# Mutating a helical minibinder against an ANTAR domain protein

The site posed a problem in fitting nonpolar surfaces together. Its helices were rich in leucine, alanine and valine, which offer no side-chain hydrogen bonds, with a few polar residues among them. The target was an ANTAR domain-containing protein from Mycobacteriaceae, possibly a single domain of it, and the binder was a helical minibinder of 69 residues.

Target sequence: MTQLDIEIEPEHQAIGARLGLALVDGDPDRVDAALSEAATAGLDATLAILAVQTRNLVAALMILQGLEDTRAVFARTILDAGLASDG

Starting design: DKEEVKEIVENFLASIKRMKEKNPDDPEKQEIYDKLEEALEEILDAIDSGDIEKILEGLVLLQEIFLSI

In silico complex, binder last:
């Protein structure tokens, strides 16, 4: 699921997803393209992408930590996103 | 809104600081946390100034640090 159910426009979610995939794939041309899309979309779009990516990075970092106590932070982040979509 | 995004970034920064406190004897993790902390602080400054290029640079830096793990 690349689409997130949070307070972000679907168009901006798509840009963020393309940036994320390009970075995972290590493809600098696609990274540059996604960054150009975000810059063209403006400050609001860039801030929205930052918010989504930050939440994803928090979750990923907590998993890599392997710490039991960090599960609460990770679970809260996912629950907030999931509960907003369950409504 | 800038304030909502700033709060999300500040929460991430706080999580990093907690991880540093929980892992004081792990220099490899400490180095990663230091890099993440520095990047997040620069992103907060960029948000305040509305500098889209700096915000995007910070995003890429965060992802590169994470992928280096």

Every structure and change in binding described here was computed, and none was measured at the bench. Each trial mutated the running best and was compared with it. The starting design was the first running best, although it could not be placed on the target with confidence.

## Trial 1: I8T and I52E

Binder I8, in helix 1, became threonine, and I52, in helix 3, became glutamate. Neither isoleucine had contacts that could be assigned. The pair ranked worse and was dropped. The placement remained uncertain. Both mutations made nonpolar positions more polar, which may have suited this site poorly, but their effects could not be separated.

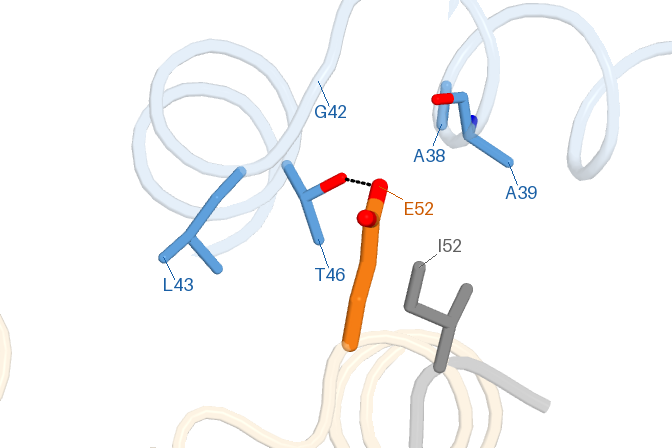
Binder I52E is shown with target A38, A39, G42, L43 and T46, with the old side chain gray, the new one orange and target residues blue. In every panel, a dashed line is a polar contact in that particular model; the text follows the consensus of the predictions, so the two can differ.

## Trial 2: F12Y

F12Y added a hydroxyl to a ring in binder helix 1 whose partners were not yet defined. Predicted binding was reduced, and F12 stayed. The variant also lacked a reliable pose, so no contact explained the loss.

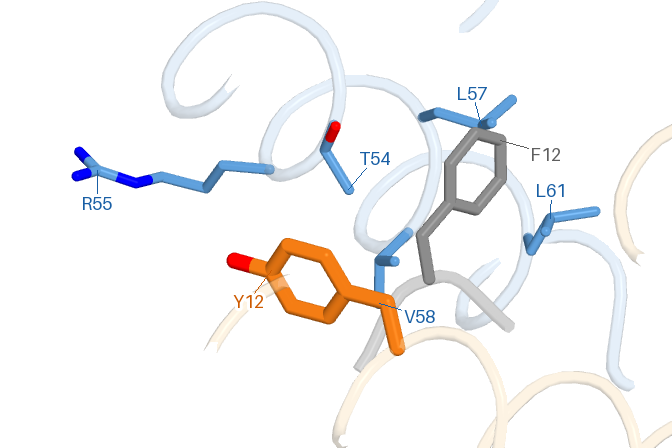
Binder F12Y is shown with target T54, R55, L57, V58 and L61.

## Trial 3: L56F

In helix 3, binder L56, which had no assignable contacts, was enlarged to phenylalanine. The mutant came out behind in the prediction and was discarded. A rigid ring is harder to accommodate than leucine, but with the binder's position unresolved, crowding was only a guess.

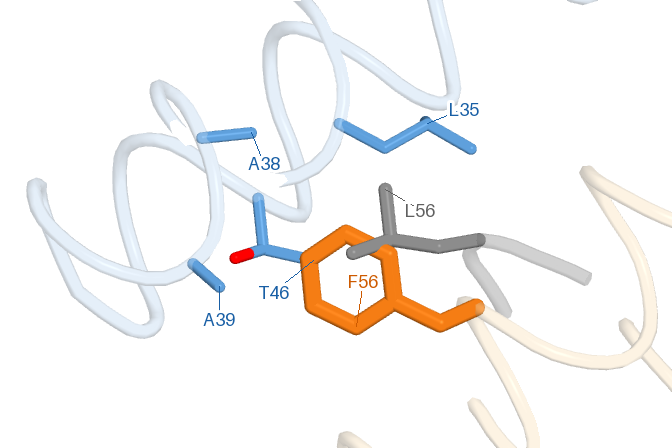
Binder L56F is shown with target L35, A38, A39 and T46.

## Trial 4: Y33H

Y33H put a smaller, more polar ring in binder helix 2, where the tyrosine had no established target partner. Predicted binding was essentially unchanged, and the starting design remained the running best. Histidine left the pose just as uncertain.

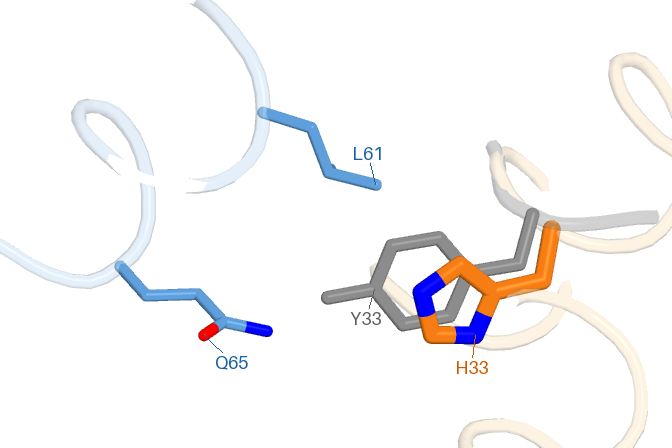
Binder Y33H is shown with target L61 and Q65.

## Trial 5: S15Y

Binder S15, a small polar residue in helix 1 with no defined contacts, became tyrosine. The predicted gain was large, and this design became the running best. The binder now had a credible pose, with Y15 lying against target L61 and M62. The ring probably covered nonpolar surface beyond the reach of serine, helping one arrangement prevail.

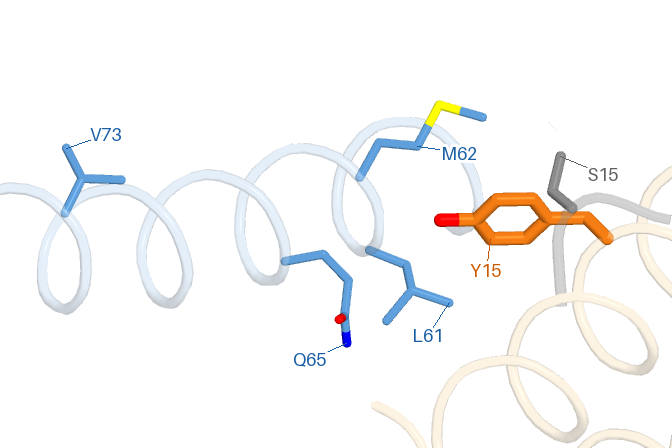
Binder S15Y is shown with target L61, M62, Q65 and V73.

## Trial 6: I55M

Binder I55, in helix 3, rested against target T46 and L50 and was replaced by methionine. The design ranked worse, so isoleucine was retained. M55 kept T46 and reached target L43 and L47, but left L50. Elsewhere, binder I69 met target L64. The longer reach did not pay, perhaps because a compact, branched side chain fitted better against target L50 than a flexible one.

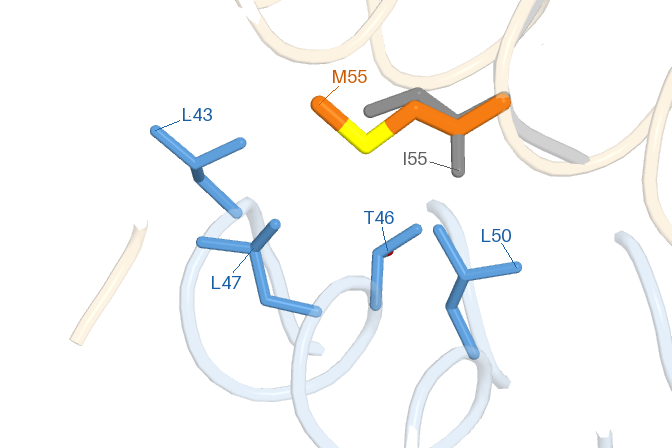
Binder I55M is shown with target L43, T46, L47 and L50.

## Trial 7: V60S

V60S placed serine in binder helix 3, where valine had touched target L23 and L35. The mutant was predicted to bind far more weakly and was rejected. It no longer held a dependable pose. Serine likely removed nonpolar cover from the two leucines and introduced a hydroxyl that their side chains could not satisfy.

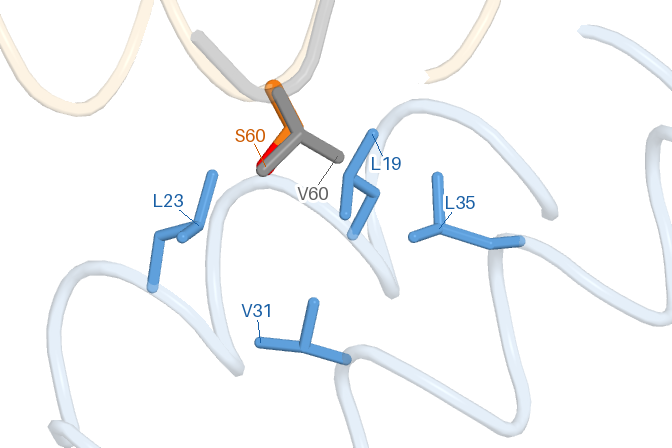
Binder V60S is shown with target L19, L23, V31 and L35.

## Trial 8: I47L and G50I

Binder I47, in helix 2, became leucine, and G50, in the following loop, became isoleucine. I47 had contacted target L47 and L50, while G50 only grazed target L43. Together they produced a large predicted loss and were not carried forward. The binder could no longer be placed reliably. Leucine may have altered the fit, or isoleucine may have strained a turn that glycine accommodated, but neither was tested alone.

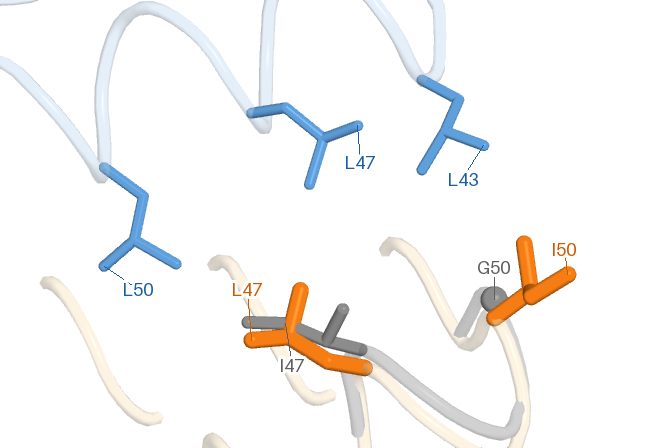
Binder I47L and G50I are shown with target L43, L47 and L50.

## Trial 9: L59T

Binder L59, in helix 3, lay against target L19, L50 and Q53 and was shortened to threonine. Predicted binding was reduced, leaving the running best as it was. T59 retained only Q53. Threonine was probably too short and polar to span the target leucines, and its lower helix propensity may have added to the cost.

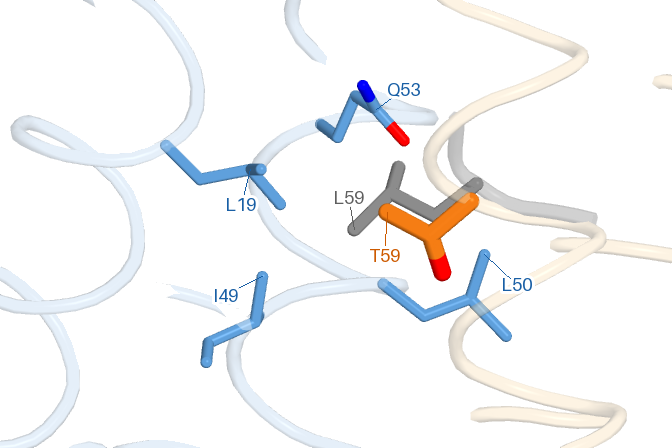
Binder L59T is shown with target L19, I49, L50 and Q53.

## Trial 10: G50N and F66V

Binder G50, the loop residue that brushed target L43, became asparagine. F66, in helix 3 and in contact with target L57, A60, L61 and L64, became valine. The design came out far ahead in the prediction and became the running best, carrying both mutations with S15Y.

N50 sat more fully against target L43, while V66 was at this stage credited only with target L57. Binder Q63 now lay against target G20 and formed a hydrogen bond to its backbone. Binder I69 reached target L64, and binder L59 lost target L19. The smaller valine may have let helix 3 settle differently, and asparagine often suits turns that favor glycine. Neither mutation could be given the credit separately.

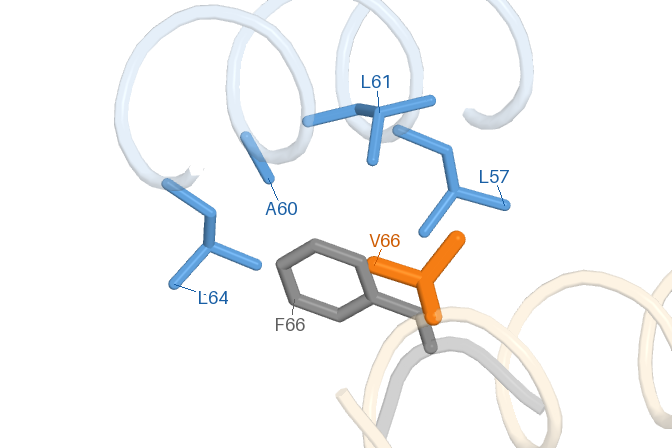
Binder F66V is shown with target L57, A60, L61 and L64.

## Trial 11: D1S

D1S removed a negative side chain from the binder's N terminus, which had no persistent contact with the target. Predicted binding improved, and S1 joined the running best. Serine made no lasting contact either, so the interface did not explain the gain. An effect on charge or on the start of helix 1 was possible.

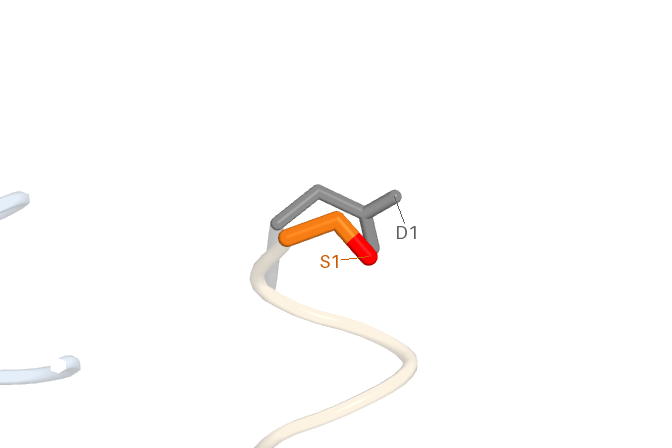
Binder D1S is shown, with no target residue near enough to draw.

## Trial 12: E42A

Binder E42, in helix 2 and without a consistent target partner, became alanine. The two designs ranked about level, and glutamate was kept. A42 also stayed clear of the target, consistent with a position that mattered little to the interface.

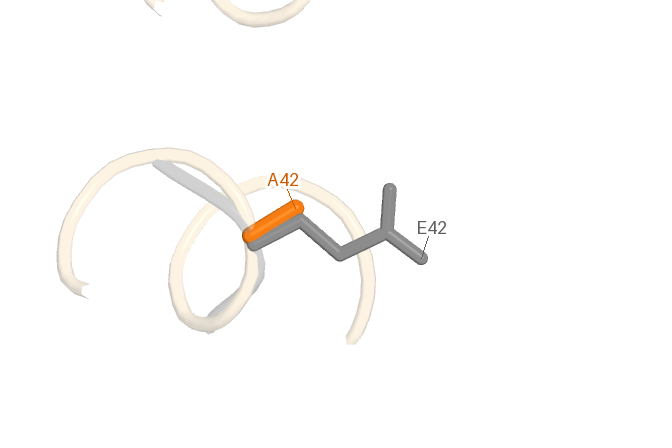
Binder E42A is shown, with no target residue close enough to include.

## Trial 13: I8L

Binder I8 touched target A51 and T54 from helix 1 and was exchanged for its isomer, leucine. A predicted loss followed, so I8 remained. L8 kept A51 but lost T54, and binder V5 also lost target A51. A new hydrogen bond between binder Q63 and target Q53 did not compensate. Isoleucine's shape and nonpolar bulk seemed to suit this spot, a reading compatible with the earlier paired I8T result.

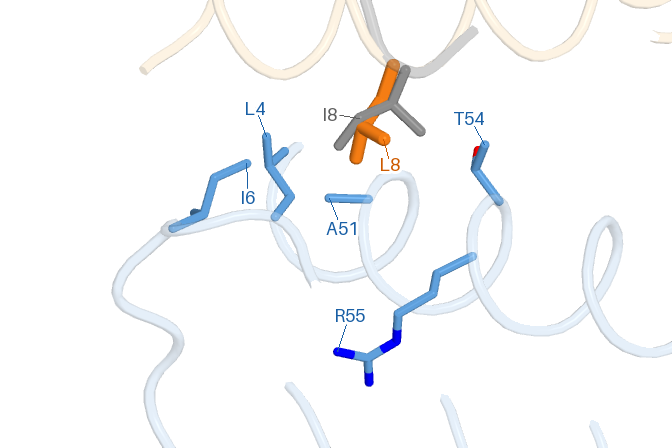
Binder I8L is shown with target L4, I6, A51, T54 and R55.

## Trial 14: F12M

F12M replaced the helix 1 ring that covered target T54, L57, V58 and L61 with a flexible chain. The design ranked far worse and was set aside. M12 kept target L57 and V58, lost T54 and L61, and reached F74. Binder Y15 lost target M62 and met V73 and F74, while binder E4 met target I6. Binder V5 left target A51, and the salt bridge from binder K29 to target E68 disappeared. Such widespread changes suggested that the phenyl ring had helped set the binder's position.

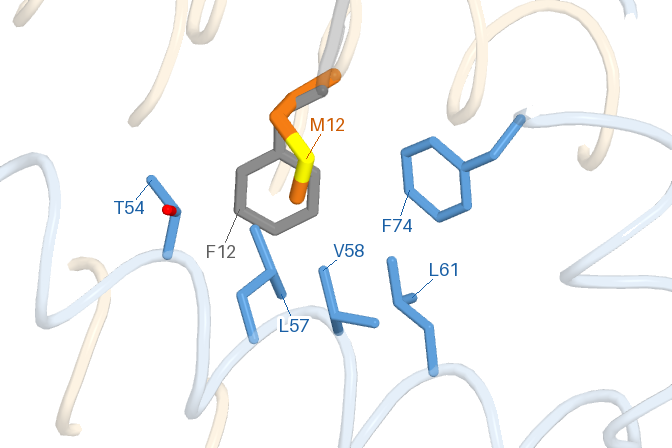
Binder F12M is shown with target T54, L57, V58, L61 and F74, with the old binder laid onto the new pose.

## Trial 15: I43W

Binder I43, in helix 2, contacted target L50 and was enlarged to tryptophan. Predicted binding was sharply reduced, and the mutation was dropped. No trustworthy pose remained. The indole was probably too bulky for a space where binder I47, I55 and L59 also gathered around target L50.

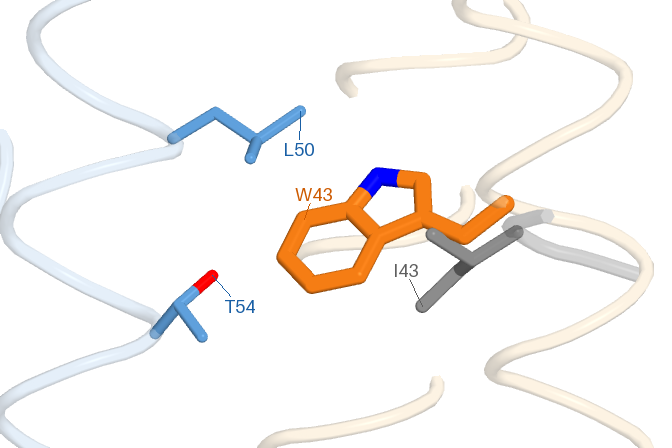
Binder I43W is shown with target L50 and T54.

## Trial 16: F12G

F12G removed the binder side chain that spanned target T54, L57, V58 and L61. This variant was predicted to bind more weakly, and F12 was kept. G12 only skimmed T54 and V58. Binder Y15 gained target V58, and binder L36 gained target L57. Binder Q63 lost target G20, including the backbone hydrogen bond, and L57, and bonded to target Q53 instead.

Neighbors may have partly filled the vacancy. Glycine cost less than methionine, and the larger tyrosine had also ranked worse in the starting design, so size alone did not explain the preference for phenylalanine.

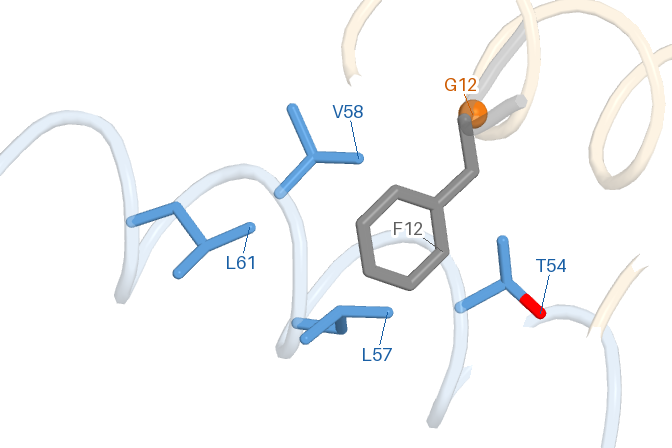
Binder F12G is shown with target T54, L57, V58 and L61.

## Trial 17: L36V

Binder L36, in helix 2, made only glancing contact with target L61 and was shortened to valine. The mutant fell far behind in the prediction and was not kept. V36 had no stable target contact, and binder V66, which touched target L61 in the running best, lost it. New contacts joined binder V60 to target L19 and binder E64 to target L23, and binder Y33 formed a hydrogen bond to target Q65. The direct contact seemed too light to explain the loss, so L36 may have supported the binder's own helical packing.

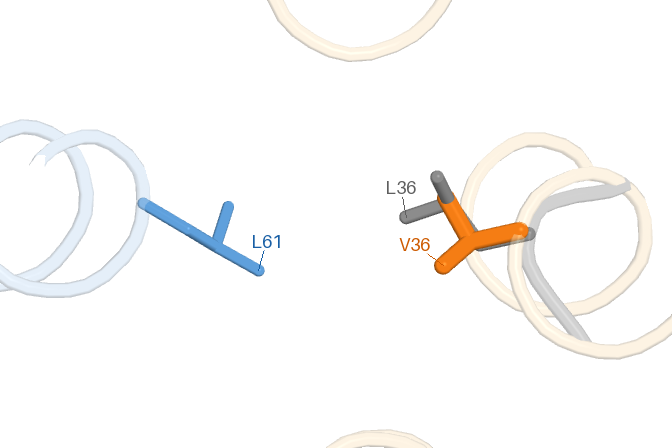
Binder L36V is shown with target L61.

## The final design

The best design overall came from trial 11 and carried D1S, S15Y, G50N and F66V. It ranked far better than the start and had a confidently predicted interface.

Final design: SKEEVKEIVENFLAYIKRMKEKNPDDPEKQEIYDKLEEALEEILDAIDSNDIEKILEGLVLLQEIVLSI

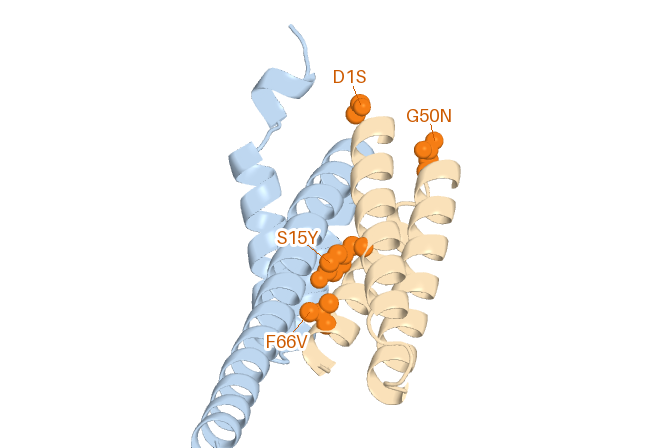
The whole final complex is shown with the target pale blue, the binder pale orange and the side chains that differ from the start as orange spheres.

## What the predictions favored

The predictions favored a closely fitted, mostly nonpolar face. In binder helix 1, this meant isoleucine at position 8 against target A51 and T54, phenylalanine at 12 across T54, L57, V58 and L61, and tyrosine at 15 against L61 and M62. S15Y was the largest gain traceable to a single mutation.

Around target L50, branched aliphatic residues were preferred at binder positions 43, 55 and 59, joined by I47. Binder V60 covered target L23 and L35, while binder I52 and L56 lay near target A39 and T46, though these last two were tested only without a reliable pose. Binder N50 and V66 were favored as a pair. Polar links ran from binder Q63 to the target G20 backbone and from binder K29 to target E68, but neither was mutated directly.

The predictions argued against small polar residues at binder positions 59 and 60, tryptophan at 43, shortening L36 to valine, and every tested replacement of F12. Even the conservative I8L and I55M ranked worse, suggesting that side-chain shape mattered alongside hydrophobicity.